Student: The target is an archaeal Lrp/AsnC family transcriptional regulator, or possibly one domain of it: MITCYVLINVESKHEEQVFKELYALKEVEGIQEVFGQYDIIIKTSAENITTLRKQVIEKIRGVRGVLHSTTLITAEGGR

The starting binder is a nanobody: QVQLQESGGGLVQPGGSLRLSCAASGFTVSTFQMGWFRQAPGKEREFVAASGGYGGATNYADSVKGRFTISTDNAKNTVYLQMNSLNSGDTAVYYCAASPFILVNPEDAKRYDYWGQGTQVTVSS

Structure prediction before any mutation:
């Protein structure tokens, strides 16, 4: 399992609708609004990077009003 | 450092009441998903209640609905669990838990990042 955080920018006036649709995705483990460069952060896990792209990132980007997404994969390794 | 400190456990008679407290430091409870879990001897840790969900939602395990109430005091940065109509099935160590995320499944203990030490509740006949 790979744990990752997805940082999301949202189109103006779509913030609540995007949040609600992202919250409804089964791939989303946790979600939060944030301030700064990004609008939403998502916590998720996948078996591998291929699954992450196909099952998580594509679904997130498919939500109307998502402008950008950047994925951070945890550097947990043996820590 | 994020810390959670439970208190308020003890020995109580069936039908009695207790209020558990979870004092938080290192974060503001109103911005976190907060949960209460319990573990009886020889059993898996089980969900009791959660607050701070989407839209300010609270959630309760079916076994405690109508008897237990989760609440917060933001001025004291403390989460409470009011437990009424206690019975022997409620005997357990109760744990406070926290996550900085709004959890899609707040009943899943594995989703919480921070845990208190637990407080013992014993309902004796």

Where do they meet?

Tutor: The target's site spans a helix carrying Glu16, Phe19, Lys20 and Tyr23, a loop with Lys26 and Val28, and strands including Tyr5, Glu29 to Glu33, Ile41 and Lys43. The nanobody, numbered sequentially rather than by an antibody scheme, starts with CDR3 along the Glu29 strand and CDR2 against the helix. All structures and outcomes here are computed, not measured.

Student: In CDR3, Phe101 packs against the target's Tyr5, Gly30, Ile31, Ile41 and Lys43. Is the binder worse after F101L?

Tutor: Yes, it is predicted to bind far worse, with no reliable pose. Leucine is hydrophobic too, but probably cannot fill the space of a flat ring.

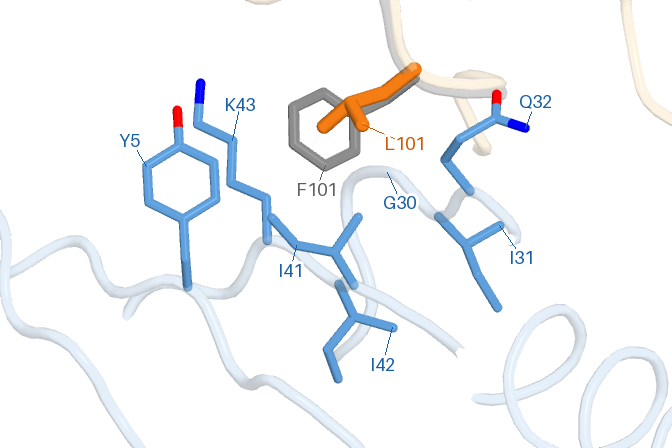
F101L near target Tyr5, Ile41 and Lys43, with the old side chain gray, the new one orange and target residues blue. Dashes in these pictures mark polar contacts in a single prediction; only those that persist from model to model count as bonds in the text.

Student: Next door, Pro100 makes a backbone hydrogen bond to target Gln32. Does the nanobody bind better with P100Q?

Tutor: No, far worse in the prediction, which cannot place it confidently. A flexible, polar side chain may suit this spot poorly.

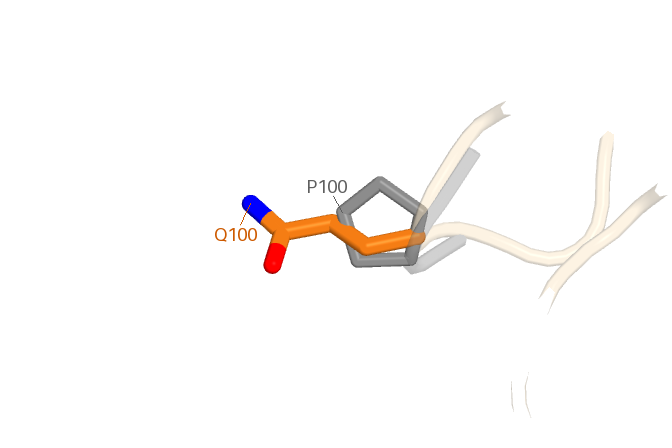
P100Q, with no target residue near enough to draw.

Student: Binder Leu103 only grazes target Tyr23, Glu29 and Gly30. If we combine L103N with F101Y at the packed ring, should we expect improvement?

Tutor: No, expect a steep decline. The pose becomes uncertain. Both substitutions add polarity, but this design cannot separate their effects.

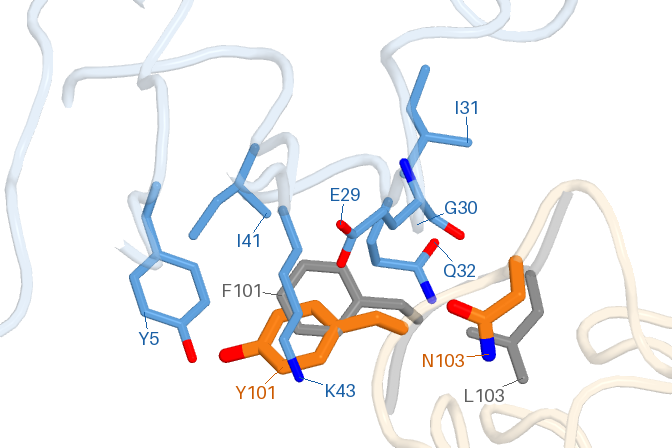
F101Y and L103N, laid onto the earlier pose, near target Tyr5, Glu29 and Ile41.

Student: Binder Val104 rests on target Tyr23 and Val28 and pairs its backbone with Glu29. Does V104I leave binding unchanged?

Tutor: No, predicted binding drops sharply, and no dependable pose emerges. There may be little room for a larger hydrophobic group beside the target's loop.

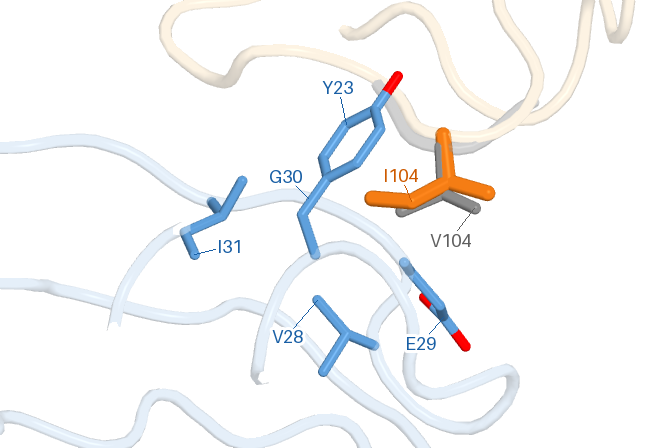
V104I beside target Tyr23, Val28 and Glu29.

Student: In CDR2, Tyr54 lies against target Phe19, Lys20 and Tyr23. Is Y54F likely to be harmful?

Tutor: Yes, likely very harmful, with the binder's placement in doubt. Only a hydroxyl is removed, and the original contacts don't explain why it matters.

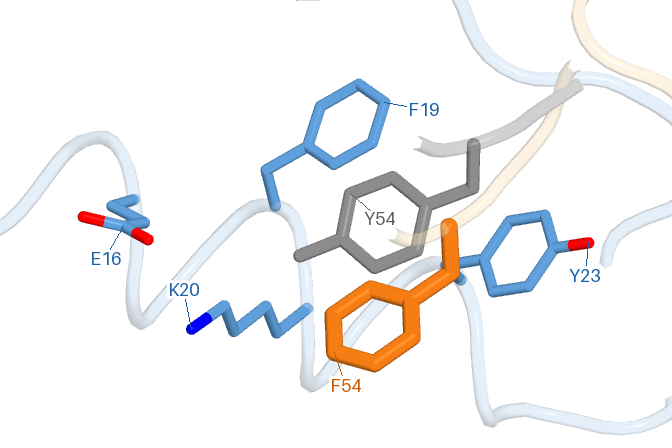
Y54F beside target Phe19, Lys20 and Tyr23.

Student: Suppose Y54F at the helix comes with L103F at that lightly touching leucine. Is this worse than the running best?

Tutor: Yes, modelled binding is far worse, again without a trustworthy pose. Y54F does that alone, so we learn only that Phe103 doesn't rescue it.

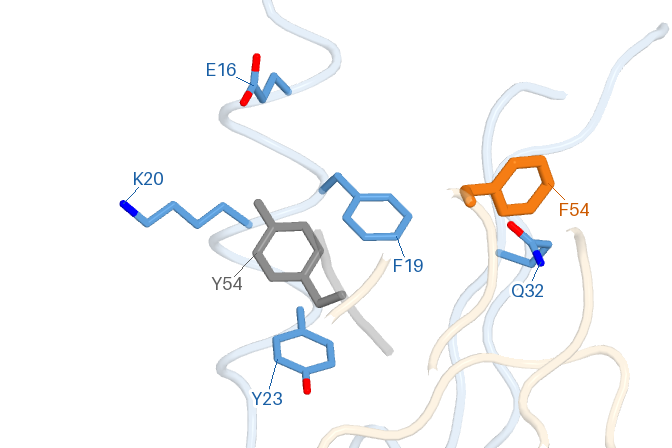
Y54F, laid onto the earlier pose, near target Phe19, Lys20 and Tyr23.

Student: Does F101Y alone bind better, keeping a ring against target Tyr5 and Ile41?

Tutor: No, the prediction is far worse and the pose unresolved. The hydroxyl may crowd a snug pocket or be buried without a partner. This substitution could account for the earlier decline with L103N.

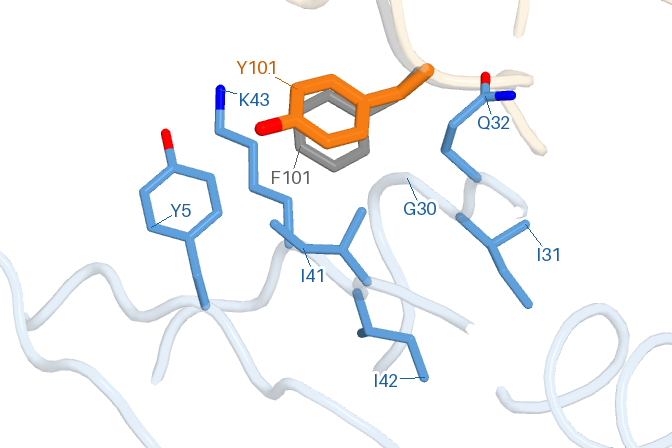
F101Y among target Tyr5, Ile31, Ile41 and Lys43.

Student: Binder Arg111 packs on target Glu29 and forms a salt bridge with it. Should we expect improvement from R111K together with V104N, at the valine touching Tyr23 and Val28?

Tutor: Yes, improvement is expected, and this becomes the running best. Asn104 keeps the backbone pairing with Glu29 and adds hydrogen bonds to the target's backbone at Lys26 and Val28. Lys111 retains the salt bridge. A small amide plausibly suits the loop's exposed backbone, though neither substitution is tested alone.

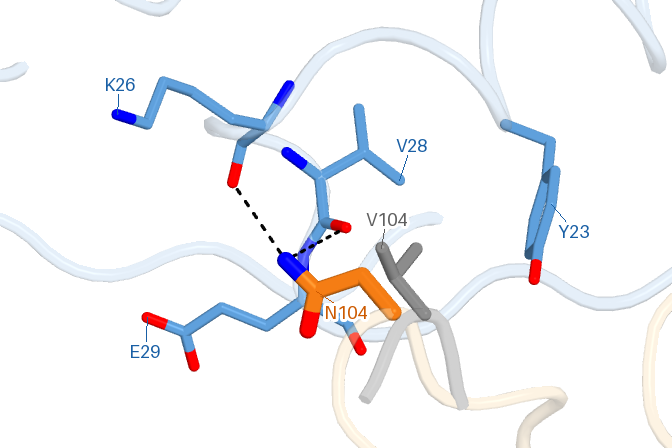
V104N beside target Lys26, Val28 and Glu29.

Student: Binder Ile102 packs on target Phe19 and Tyr23 and pairs its backbone with Ile31. Does I102M, with Y54T at the tyrosine on the helix, leave binding unchanged?

Tutor: No, computed binding falls a long way. Thr54 makes no lasting contact, while Met102 keeps the pairing and touches Tyr23 and Ile31. Neither covers Phe19, which may explain the loss.

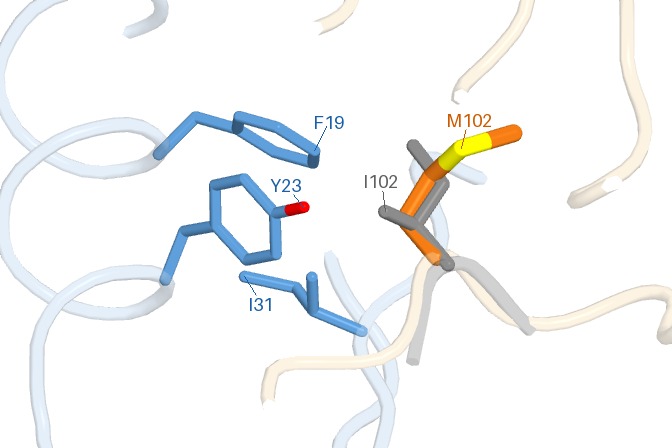
I102M beside target Phe19, Tyr23 and Ile31.

Student: Are F101Q and L103A likely to do harm? They replace the pocket ring and the leucine brushing target Tyr23 and Glu29.

Tutor: Yes, serious harm is likely, and no convincing pose remains. Losing the ring is my suspect, given the single substitutions at 101, but Ala103 may contribute.

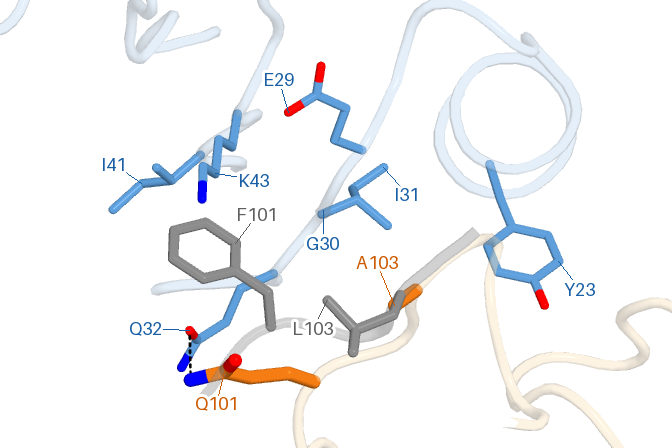
F101Q and L103A near target Tyr23, Ile41 and Lys43.

Student: F101I with I102V keeps both positions hydrophobic, one facing target Ile41 and the other Phe19. Is that a worse binder?

Tutor: Yes, far worse by prediction, with no settled placement. Both side chains shrink, suggesting that hydrophobicity without the matching shape is insufficient.

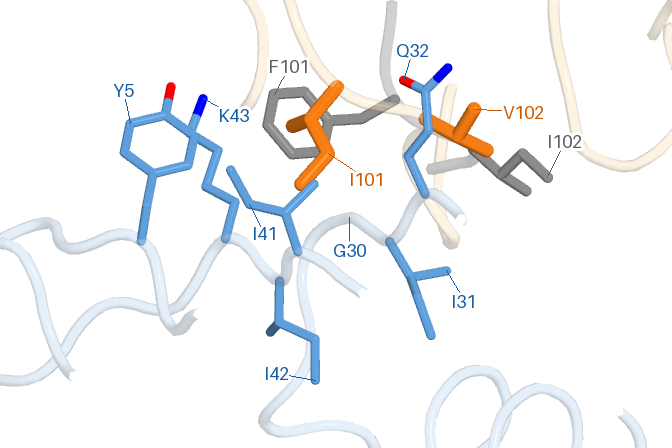
F101I and I102V near target Tyr5, Ile31 and Ile41.

Student: Pro100 still offers just its backbone bond to target Gln32. Is binding better with P100F?

Tutor: Yes, it is predicted to be better, and we carry it forward. Phe100 keeps that bond and packs against Gln32 and Ile41. Its ring probably covers nonpolar surface that proline misses and glutamine suits poorly.

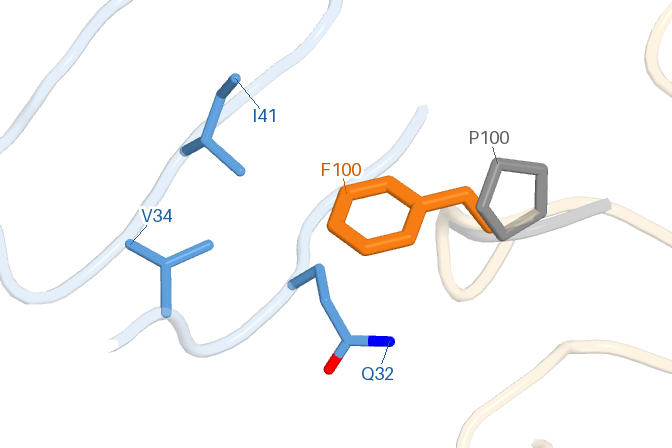
P100F beside target Gln32, Val34 and Ile41.

Student: In CDR1, Thr31 now has a backbone hydrogen bond to target Gln32. Should we expect improvement from T31V plus N104L, replacing the asparagine bonded to the target's loop?

Tutor: No, expect a large decline. Val31 keeps its bond. Leu104 packs on Lys26 and Glu29 and keeps the backbone pairing, but loses the bonds to Lys26 and Val28, the likelier cause.

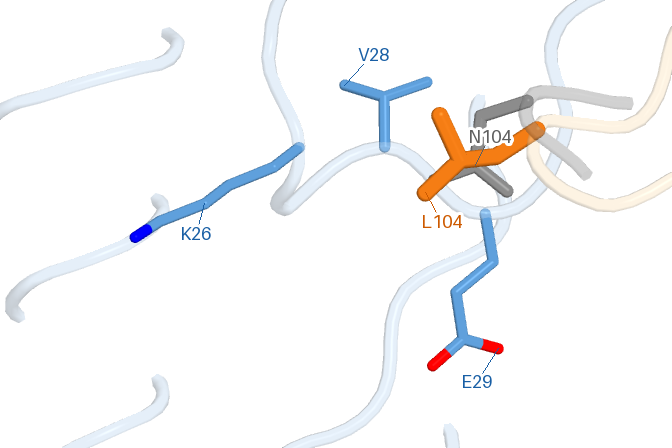
N104L beside target Lys26, Val28 and Glu29.

Student: Binder Phe32 has no stable target contact. Does F32N, with T31N at the threonine bonded to target Gln32, leave binding unchanged?

Tutor: No, predicted binding goes down. Asn31 preserves the bond and Asn32 just brushes Gln32, so the contacts don't explain it. Perhaps Phe32 supports the nanobody's own loops.

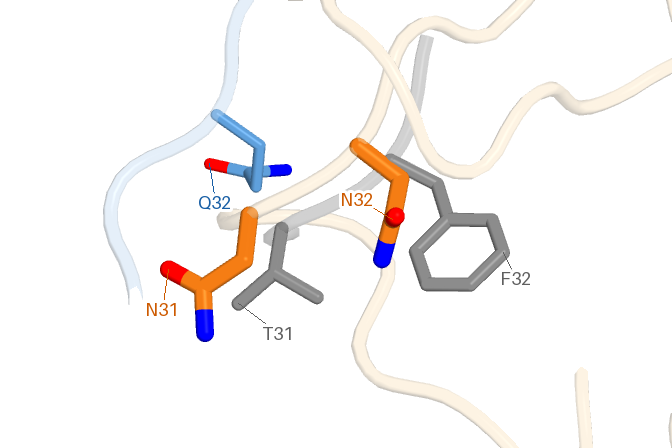
T31N and F32N near target Gln32.

Student: Neither Gly55 in CDR2 nor Asn105 in CDR3 touches the target consistently. Are G55W and N105R together likely to be harmful?

Tutor: No, likely beneficial, and this is the new running best. Trp55 packs on target Glu16, Phe19, Lys20 and Glu33, and hydrogen-bonds to Glu33. Binder Tyr54 gives up its helix contacts, while Ala57 gains a backbone bond to Tyr23. Arg105 stays out of steady contact, so the broad indole is the probable source, though it isn't isolated.

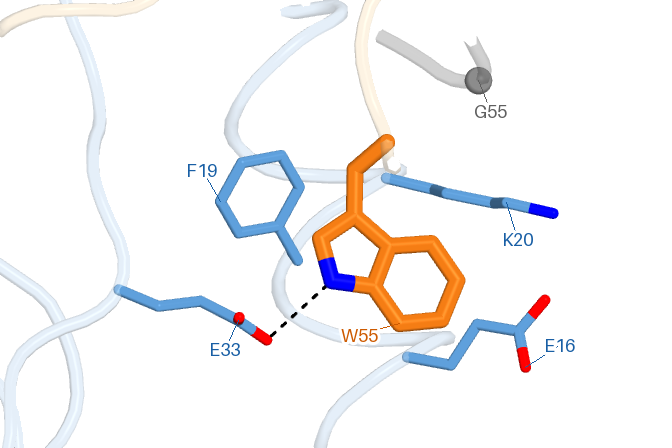
G55W among target Glu16, Phe19, Lys20 and Glu33.

Student: Binder Ile102 now packs on target Tyr23 and Ile31, and Thr31 still bonds to Gln32. Is the design worse after T31L and I102T?

Tutor: Yes, it is expected to bind far worse. Both positions keep their contacts, but binder Ala57 loses its bond to Tyr23 and Phe100 its packing on Ile41. A smaller, polar residue at 102 might loosen the interface, although Leu31 could share the blame.

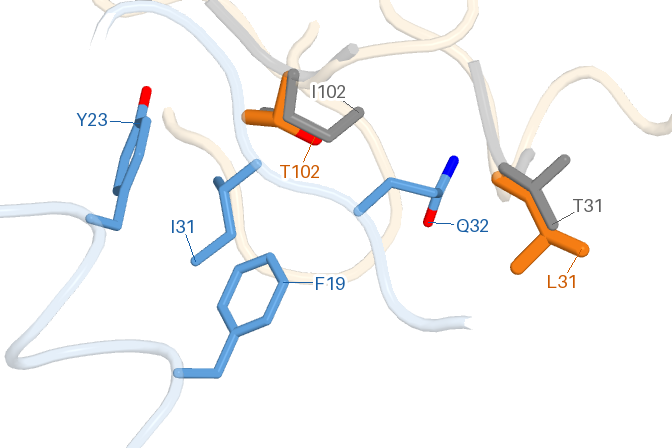
I102T and T31L near target Tyr23, Ile31 and Gln32.

Student: Binder Gly56 skims target Tyr23, and Phe101 remains in its pocket. Does it bind better with G56E and F101D?

Tutor: No, far worse in the model, with no credible pose. Burying aspartate in place of the ring is probably costly even near target Lys43. The effect of Glu56 can't be separated out.

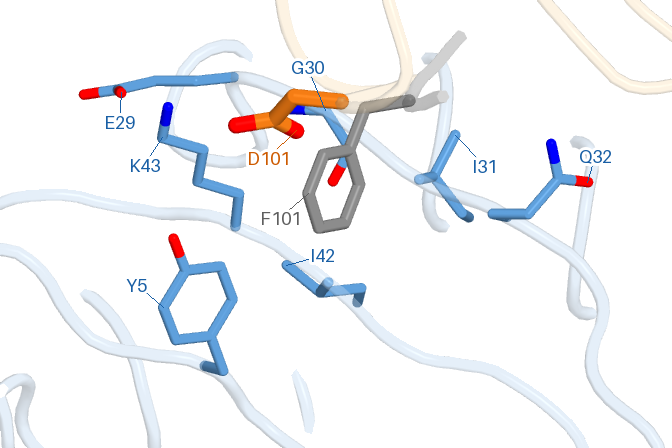
F101D, laid onto the earlier pose, near target Tyr5, Ile31 and Lys43.

Student: What about F100L and N104M, replacing the ring on target Gln32 and Ile41 and the amide bonded to Lys26 and Val28? Should we expect improvement?

Tutor: No, expect a severe decline, with the pose left uncertain. Methionine cannot reproduce the amide's bonds, and leucine offers less surface than the ring. Either could be responsible.

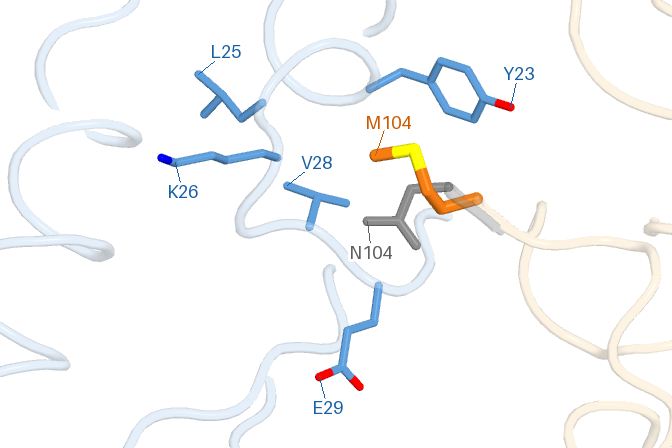
N104M beside target Lys26, Val28 and Glu29.

Student: Does F100P, restoring proline where the ring touches target Gln32 and Ile41, leave binding unchanged?

Tutor: No, modelled binding goes down. The backbone bond to Gln32 survives, but the packing disappears, as does binder Ala57's bond to Tyr23. This supports a contribution from the ring itself.

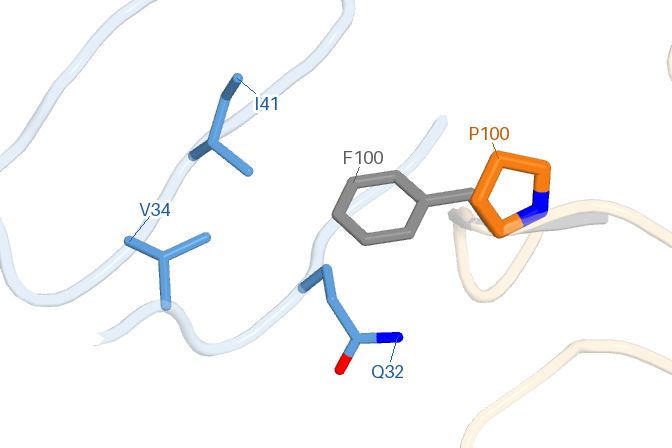
F100P beside target Gln32, Val34 and Ile41.

Student: Which design is best overall?

Tutor: The one carrying G55W, P100F, V104N, N105R and R111K. It is predicted to bind far better than the start, with a confident interface: QVQLQESGGGLVQPGGSLRLSCAASGFTVSTFQMGWFRQAPGKEREFVAASGGYWGATNYADSVKGRFTISTDNAKNTVYLQMNSLNSGDTAVYYCAASFFILNRPEDAKKYDYWGQGTQVTVSS

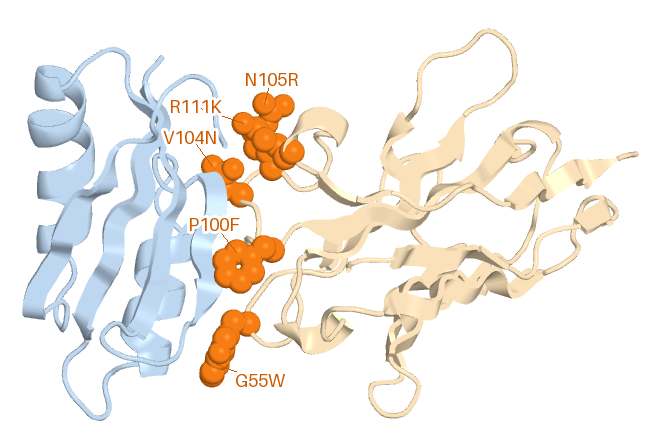
The final complex, with the target pale blue, the binder pale orange and substituted side chains as orange spheres.

Student: So what does this target want from a binder?

Tutor: The predictions favor a CDR3 that pairs its backbone with target Glu29 and Ile31 and presents closely fitting side chains. They favor phenylalanine at 101, against Tyr5, Ile41 and Lys43, and another at 100, over Gln32 and Ile41. Isoleucine at 102 covers Tyr23 and Ile31.

On evidence from paired substitutions, they also favor asparagine at 104 for the target loop's backbone and tryptophan at 55 between the helix and Glu33, while a positive residue at 111 keeps the salt bridge to Glu29.

They argue against replacing Phe101, even with tyrosine or leucine, and against glutamine at 100 or larger hydrophobic residues at 104. Changes to binder Thr31, Tyr54 and Ile102 also call for caution, since every design altering them is predicted to bind worse, though most carry another substitution too.